Student: The target is UPF0235 protein C0630_08145 from Gammaproteobacteria: MAILSTDWYRWEGDDLLLRLRVQPRAGRDQFVGPYGDQYKVRITAPPVEGKANEHLLRFLAKAFGVSREQVSLISGDSCKNKGFRIQGPRKFPISLTKP

The starting binder is a nanobody: QVQLQESGGGLVQPGGSLRLSCAASGRVSSTSDMSWFRQAPGKEREFVAVATGGGSMTFYADSVQGRFTVSRDDAKNTVYLQMNSLKPEDTAVYYCAITEPGRDVYDPDYWGQGTQVTVSS

In silico complex, binder last:
């Protein structure tokens, strides 16, 4: 069944889980689009350990209308393929469906 | 308090398989993330895999993607790591960990005692 092979997001109750492919050193923070089983995002932060992660946490919190504490890193601490949890998003900067 | 105990480690030849289990005692929320880390001699502990609350999504380190599968049985408060196509570089002590909801998986709230996996001919 092909419907699960490209999922870059899932819901666990009211929490949104994301698989992101991160491109650092961009001119601006920007959601780009689906990329395989990930969603590509550009960020202005340099590819320095810790800086990119903290930048993403703040960017995602703002974009999804939640506080910084409602966004957490699940996977990809030191790589471009990162997983995040967003608790109770209130804004949707990208197209997705909640079942 | 939560206590974690890993089992299933051992000595295996390259290309072989092992299945690790980690049983949690105490109160574990079904929304907690259950993860595996490993530490080879002389190296820092590194992330291997995570099954998110209820197991709806899994994430893997690049080095194990496609070879390892994490799963969980919430009725038994147990997380599993199926390790296939094992390589010598997979030799390490494997630790399970639990991260309470909303916390970073890389800063777990509870750690297991570890189980040795050795991949050698």
């Amino acid at each position: 069944m092909a419907i699960l092979s490209t999922d870059w997001y899932r819901w666990e109750g009211d929490d949104l889980l994301l698989r992101l492919r991160v491109q650092p050193r961009a001119g601006r923070d920007q959601f780009v689009g689906p990329y395989g089983d990930q969603y590509k995002v550009r960020i202005t932060a340099p590819p320095v350990e810790g800086k990119a992660n903290e930048h993403l946490l703040r960017f995602l919190a703002k974009a999804f209308g939640v506080s910084r504490e409602q966004v957490s890193l699940i996977s990809g601490d030191s790589c471009k393929n990162k997983g995040f949890r967003i608790q109770g998003p209130r804004k949707f900067p990208i197209s997705l469906t909640k079942p | 308090q939560v206590q974690l105990q890993e089992s299933g480690g051992g000595l295996v030849q390259p290309g072989g398989s092992l299945r690790l289990s980690c049983a949690a005692s105490g109160r574990v929320s079904s929304t907690s993330d259950m993860s595996w880390f490993r530490q080879a001699p002389g190296k820092e502990r590194e992330f291997v895999a995570v099954a998110t609350g209820g197991g709806s999504m899994t994430f893997y380190a690049d080095s194990v993607q496609g070879r390892f599968t994490v799963s969980r049985d919430d009725a038994k408060n147990t997380v599993y790591l199926q390790m296939n196509s094992l390589k010598p570089e997979d030799t390490a002590v494997y630790y399970c960990a639990i991260t309470e909801p909303g916390r970073d998986v890389y800063d777990p709230d509870y750690w297991g005692q570890g189980t040795q996996v050795t991949v050698s001919s």

Tutor: Every structure and binding effect we discuss is predicted by computation rather than measured.

Student: Does the binder mutation S56D favour binding or disfavour it?

Tutor: Strongly disfavours it, by prediction. Ser56, in the binder's CDR2 loop, hydrogen-bonds to target Glu12. Aspartate probably repels that acidic side chain, and the design has no reliable placement. The starting binder stays our reference.

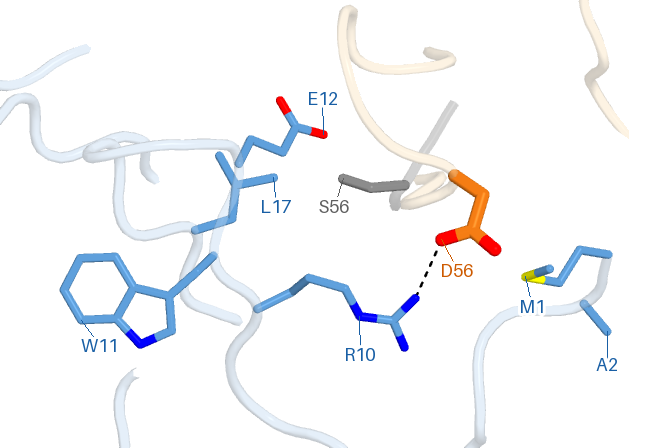
S56D near target Arg10, Glu12 and Leu17, with the old side chain gray, the new one orange and target residues blue. Here and below, any dashes link polar atoms that lie close in one sampled model; the text counts only contacts that most of the models share.

Student: How would G53S, D104N and Y106N change engagement with the target?

Tutor: They weaken predicted engagement. In CDR3, binder Asp104 hydrogen-bonds to the target backbone at Leu73, and binder Tyr106 does so at Gly76 and Asp77. The asparagines lose those bonds, while position 53 stays peripheral. The CDR3 losses look responsible, but their effects aren't separated.

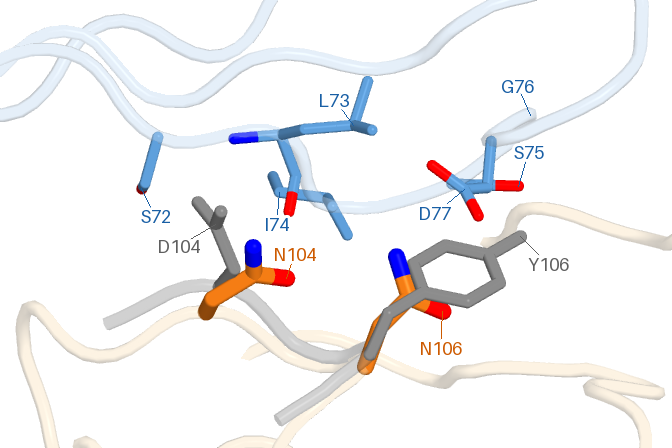
Y106N and D104N beside target Leu73, Gly76 and Asp77.

Student: Weaker or stronger: the binder with F59A and D104E?

Tutor: Much weaker, as modelled. Binder Phe59 lies against target Arg19, Ile74, Ser75 and Gly83. Alanine removes its ring, and glutamate lengthens the side chain reaching target Leu73. Either could hurt, and no convincing complex emerges to show which.

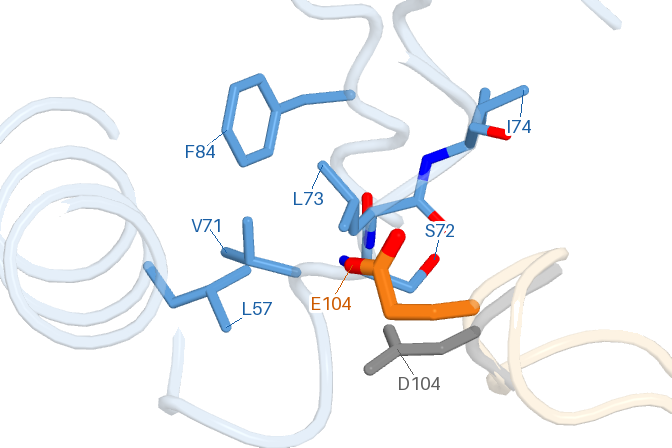
D104E laid onto the reference pose, near target Ser72, Leu73 and Ile74.

Student: Do S56K, F59G and G102A bring about stronger binding than the reference's?

Tutor: No, predicted binding weakens sharply. Lysine might seem suited to target Glu12, but this design also strips away binder Phe59's broad contact and adds a methyl group at the interface's edge. Its position becomes uncertain, so blaming the missing ring is only an inference.

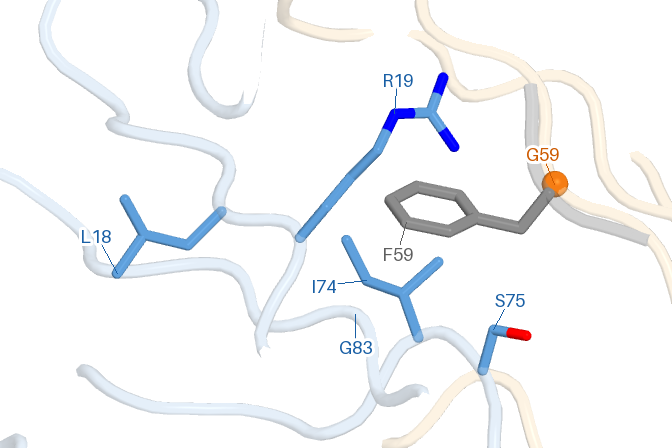
F59G laid onto the reference pose, near target Arg19, Ile74 and Gly83.

Student: Is D104N alone something I'd regret ordering, binding-wise?

Tutor: Probably; computed binding gets worse. Asparagine is about aspartate's size, yet here it loses the hydrogen bond and only grazes target Leu73. The charged carboxylate may be the better acceptor in this setting.

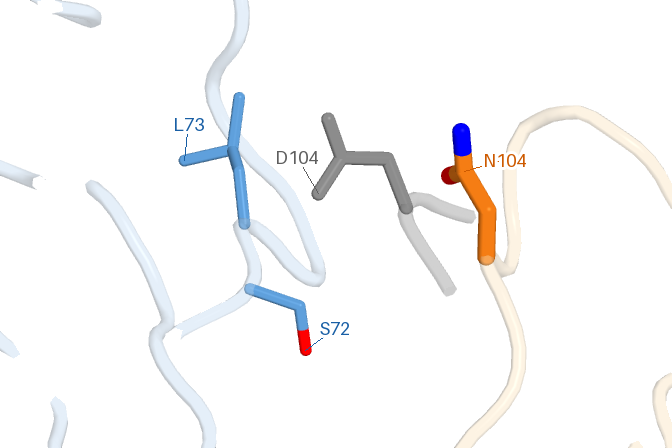
D104N beside target Ser72 and Leu73.

Student: Does D104M favour binding or disfavour it?

Tutor: Disfavours it, in the prediction. Methionine finds no lasting contact, and neighbouring binder Val105 loses its backbone pairing with target Leu73. Binder Tyr106 picks up target Ile74, apparently too little to compensate.

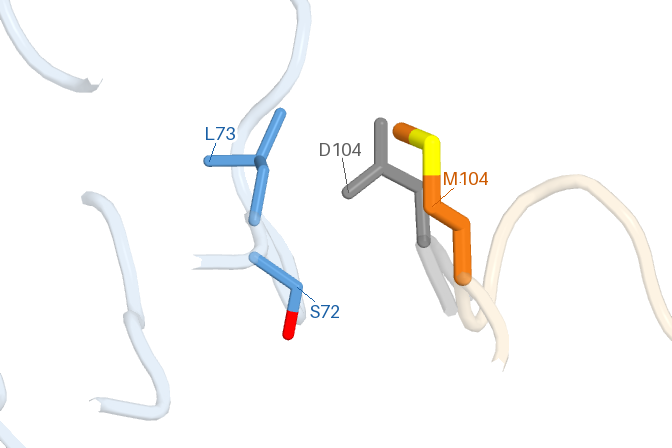
D104M beside target Ser72 and Leu73.

Student: How would S56D, D104F and Y106S change engagement?

Tutor: They greatly weaken modelled engagement, leaving no dependable pose. The acid facing target Glu12 was already very costly alone. Replacing the CDR3 side chains that bond to the target backbone may add to the damage.

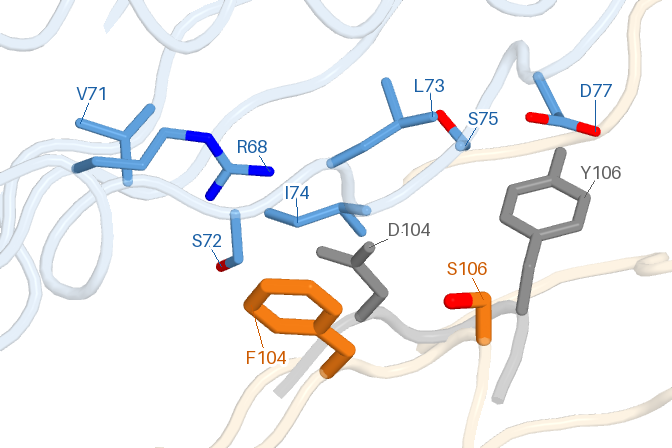
Y106S and D104F near target Leu73, Ser75 and Asp77.

Student: Weaker or stronger with G53S, F59Y and R103F?

Tutor: Far weaker, by prediction. Binder Gly53 and Arg103 only skim the target in the reference, whereas Phe59 is closely surrounded. Tyrosine's hydroxyl might not fit there, but without a trustworthy complex the cause stays open.

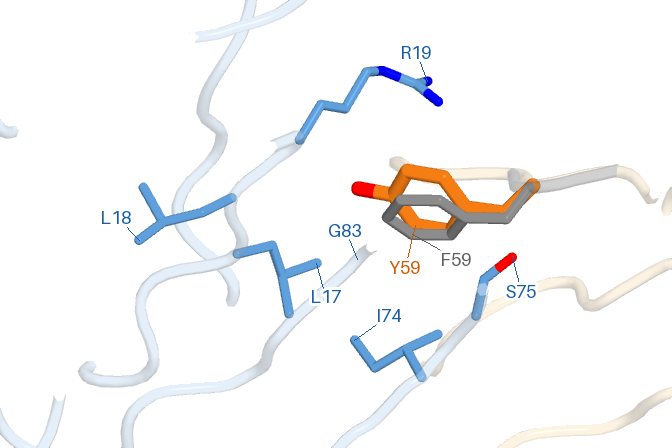
F59Y laid onto the reference pose, near target Arg19, Ile74 and Ser75.

Student: Does D104T give stronger binding than the reference?

Tutor: No, computed binding weakens. Threonine keeps the hydrogen bond to target Leu73's backbone but no longer nestles against that residue. This suggests that fit matters alongside the bond.

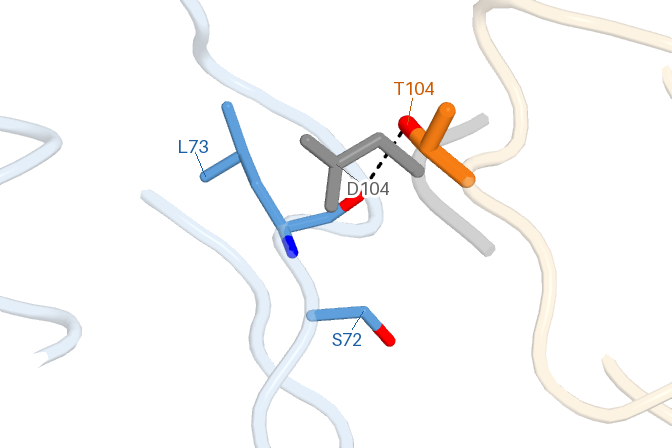
D104T beside target Ser72 and Leu73.

Student: Would I regret ordering M57N with F59W?

Tutor: Probably; predicted binding gets much worse. Binder Met57 spreads across target Tyr9, Arg10, Leu17 and Arg19. Asparagine may be too short and polar for that surface, and tryptophan too bulky for position 59. The design cannot be placed with any assurance.

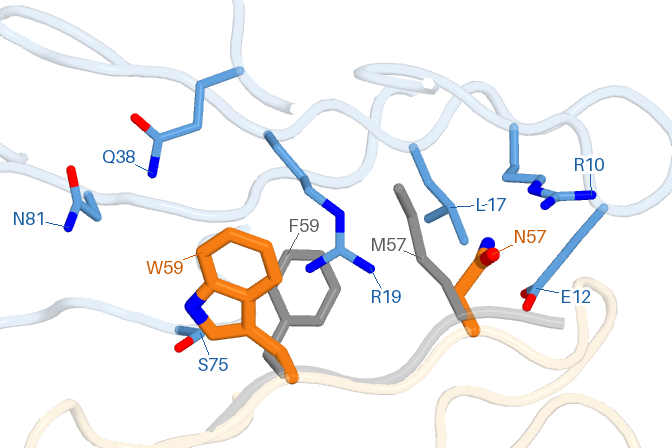
F59W and M57N laid onto the reference pose, near target Arg10, Leu17 and Arg19.

Student: Do S56L, T58I and D104R favour binding or disfavour it?

Tutor: Heavily disfavour it, as modelled, and no clear arrangement emerges. Leucine cannot hydrogen-bond to target Glu12, and arginine replaces a short acid with a long base. Binder Thr58 bonds to target Arg19 through its backbone, so isoleucine's effect is harder to infer.

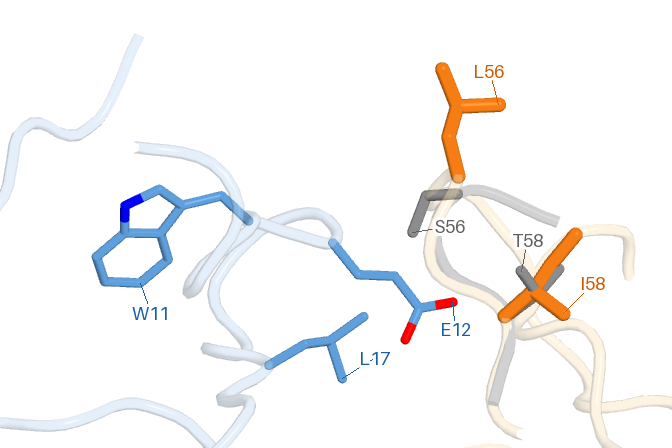
S56L and T58I with target Trp11, Glu12 and Leu17.

Student: How would D33L change engagement?

Tutor: It strengthens predicted engagement. Binder Asp33, in CDR1, forms a salt bridge with target Arg85 but sits near the like-charged target Glu12. Leucine instead rests against target Ile74, and binder Thr31's backbone now bonds to that arginine.

Hydrophobic contact and less repulsion plausibly outweigh the lost bridge and some lost contact with target Ser75 and Glu12. This design becomes the reference.

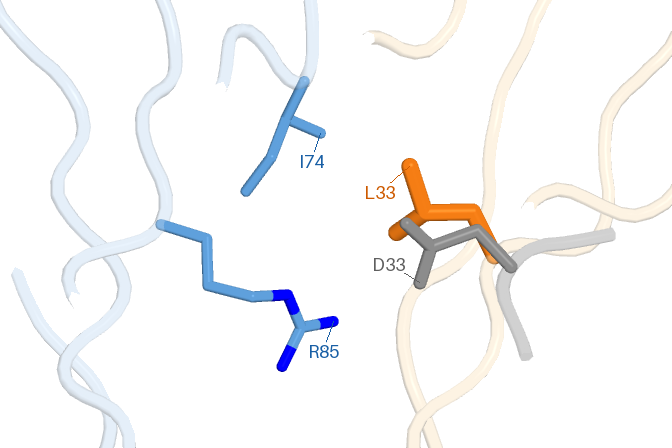
D33L beside target Ile74 and Arg85.

Student: Weaker or stronger: this reference with D104N?

Tutor: Weaker, the prediction says. Asparagine again gives up the hydrogen bond and close contact with target Leu73. Binder Leu33 doesn't appear to change that cost.

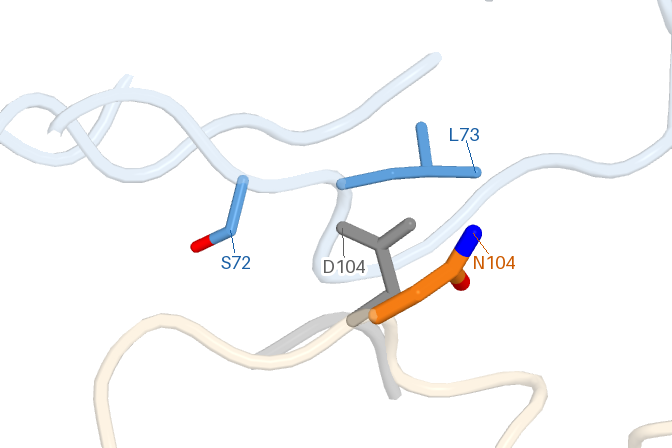
D104N with target Ser72 and Leu73.

Student: Does G53Y bring about stronger binding than the reference's?

Tutor: No, modelled binding falls steeply. In this reference, binder Gly53's backbone hydrogen-bonds to target Glu12. A large ring may crowd that approach or distort the loop, though the resulting pose is too uncertain to tell.

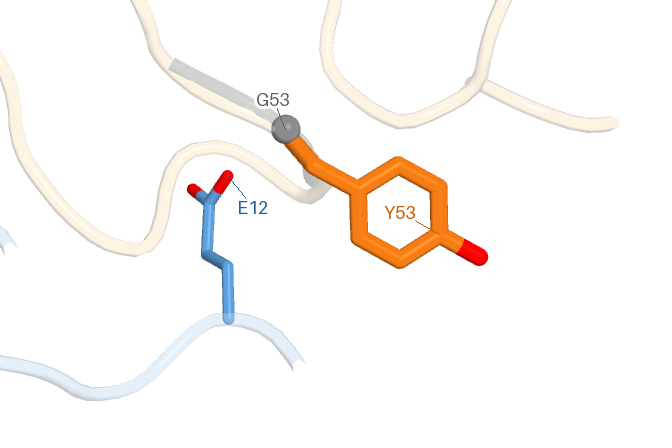
G53Y beside target Glu12.

Student: Would I regret ordering P101Y, D104N and Y106G together?

Tutor: No, they improve predicted binding. Binder Pro101 has no consistent contact, whereas tyrosine hydrogen-bonds to target Asp15 and lies against target Arg85 and Gln87. Binder Gly106 gives up its predecessor's contacts, but Asn104 now holds the bond to target Leu73. Binder Asp62 also bonds to target Asn81.

Since D104N alone hurts, the new tyrosine is a tempting explanation, but no design isolates it. All three mutations join the reference.

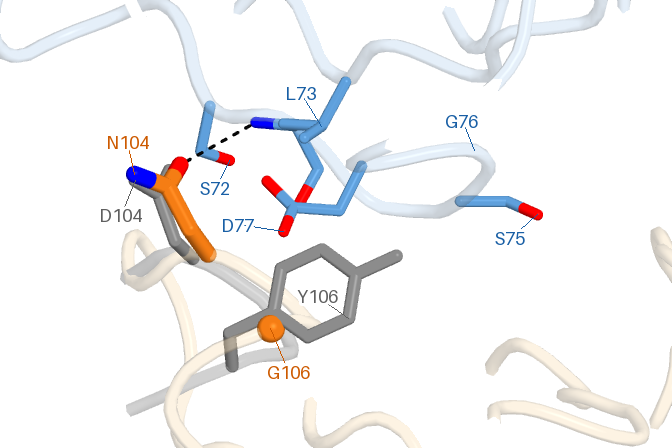
Y106G and D104N near target Leu73, Gly76 and Asp77.

Student: Do G54S and P108A favour binding or disfavour it?

Tutor: Favour it, as computed. Binder Ser54 adds a hydrogen bond to target Glu12 where glycine made no stable contact. In the binder's framework, Phe47 settles against target Ser75, Gly76 and Cys79, while Asp62 loses its bond to target Asn81.

A neutral donor should suit glutamate. Position 108 has no regular contact before or after, but removing proline could help indirectly. Both mutations are carried forward.

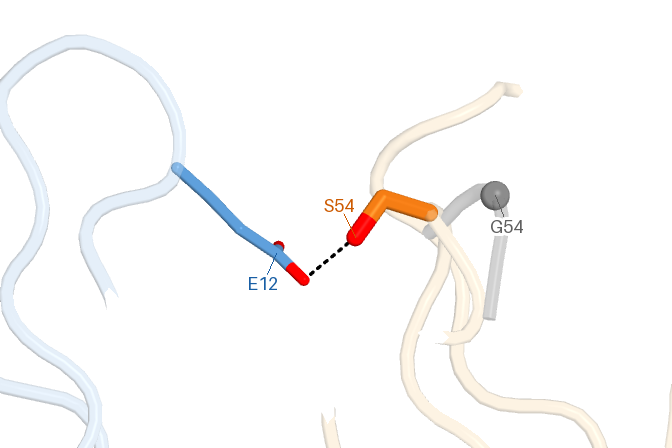
G54S beside target Glu12.

Student: How would S56G and Y101R change engagement?

Tutor: They leave predicted engagement about unchanged. Binder Arg101 forms a salt bridge with target Asp15 and keeps tyrosine's bond to target Gln87, but approaches the positive target Arg85. Binder positions 52 and 56 lose their bonds to target Glu12. Gains and losses may cancel, and the reference stays.

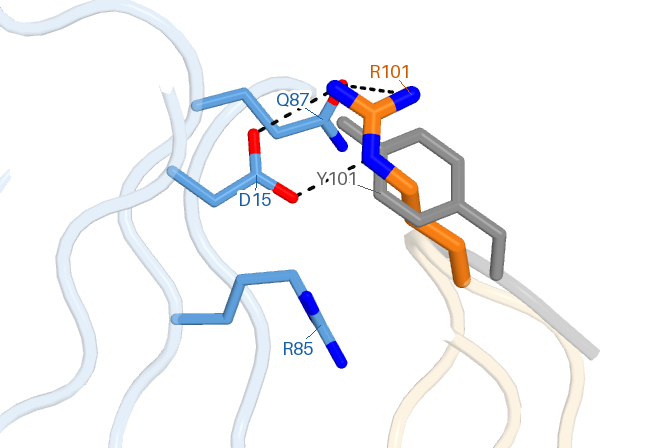
Y101R among target Asp15, Arg85 and Gln87.

Student: Weaker or stronger with V50W, F59Y and G102R?

Tutor: Much weaker, by prediction, with no credible bound arrangement. Each mutation adds bulk: binder Val50 brushes target Ile74, binder Gly102 lies near target Ser72 and Gln87, and binder Phe59 is already snug. Crowding is plausible, but no single mutation can be blamed.

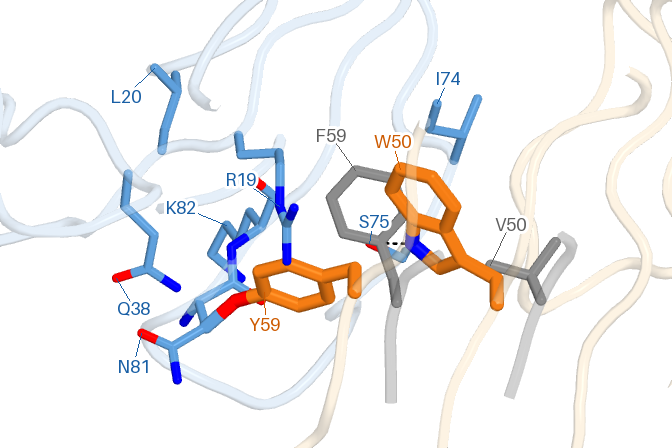
F59Y and V50W near target Arg19, Ile74 and Ser75.

Student: Does S56G alone give stronger binding than the reference?

Tutor: No; modelled binding roughly matches it. Glycine loses serine's bond to target Glu12 and most of its contact with target Arg10, while binder Gly55's backbone gains a bond to that arginine, perhaps compensating. So the earlier cost of S56D more likely reflects added charge than a missing hydroxyl. The reference keeps serine.

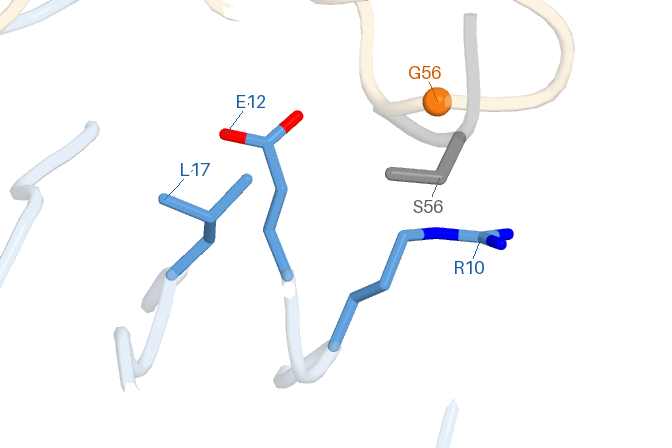
S56G near target Arg10, Glu12 and Leu17.

Student: Which design is best overall?

Tutor: The one carrying D33L, G54S, P101Y, D104N, Y106G and P108A, predicted to bind far better than the start: QVQLQESGGGLVQPGGSLRLSCAASGRVSSTSLMSWFRQAPGKEREFVAVATGSGSMTFYADSVQGRFTVSRDDAKNTVYLQMNSLKPEDTAVYYCAITEYGRNVGDADYWGQGTQVTVSS

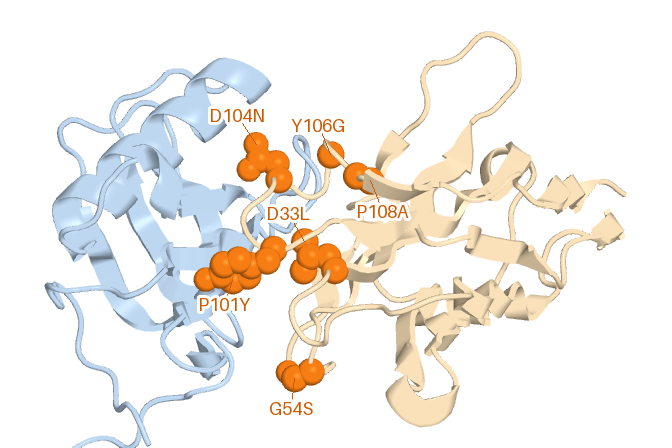
The whole final complex, with the target pale blue, the binder pale orange and side chains that differ from the start as orange spheres.

Student: What does this target want from a binder?

Tutor: Around target Glu12, the predictions favour small, neutral hydrogen-bond donors: binder Thr52, Ser54 and Ser56, though glycine also serves at 56. They disfavour acids at binder positions 33 and 56, and a large ring at 53.

They favour hydrophobic side chains nearby: binder Leu33 against target Ile74, binder Met57 over target Leu17, and binder Phe59 between target Arg19 and Ile74. Every design replacing that phenylalanine fares far worse, although each carries other mutations too.

In CDR3, the favoured design bonds to target Leu73's backbone through binder Val105's backbone and a short polar side chain at 104. Aspartate beats every single replacement tried there, while asparagine holds on in the loop carrying P101Y and Y106G. At binder position 101, tyrosine, or apparently arginine, can reach target Asp15 and Gln87. Above all, the predictions argue against negative charge beside target Glu12 and extra bulk where the fit is already close.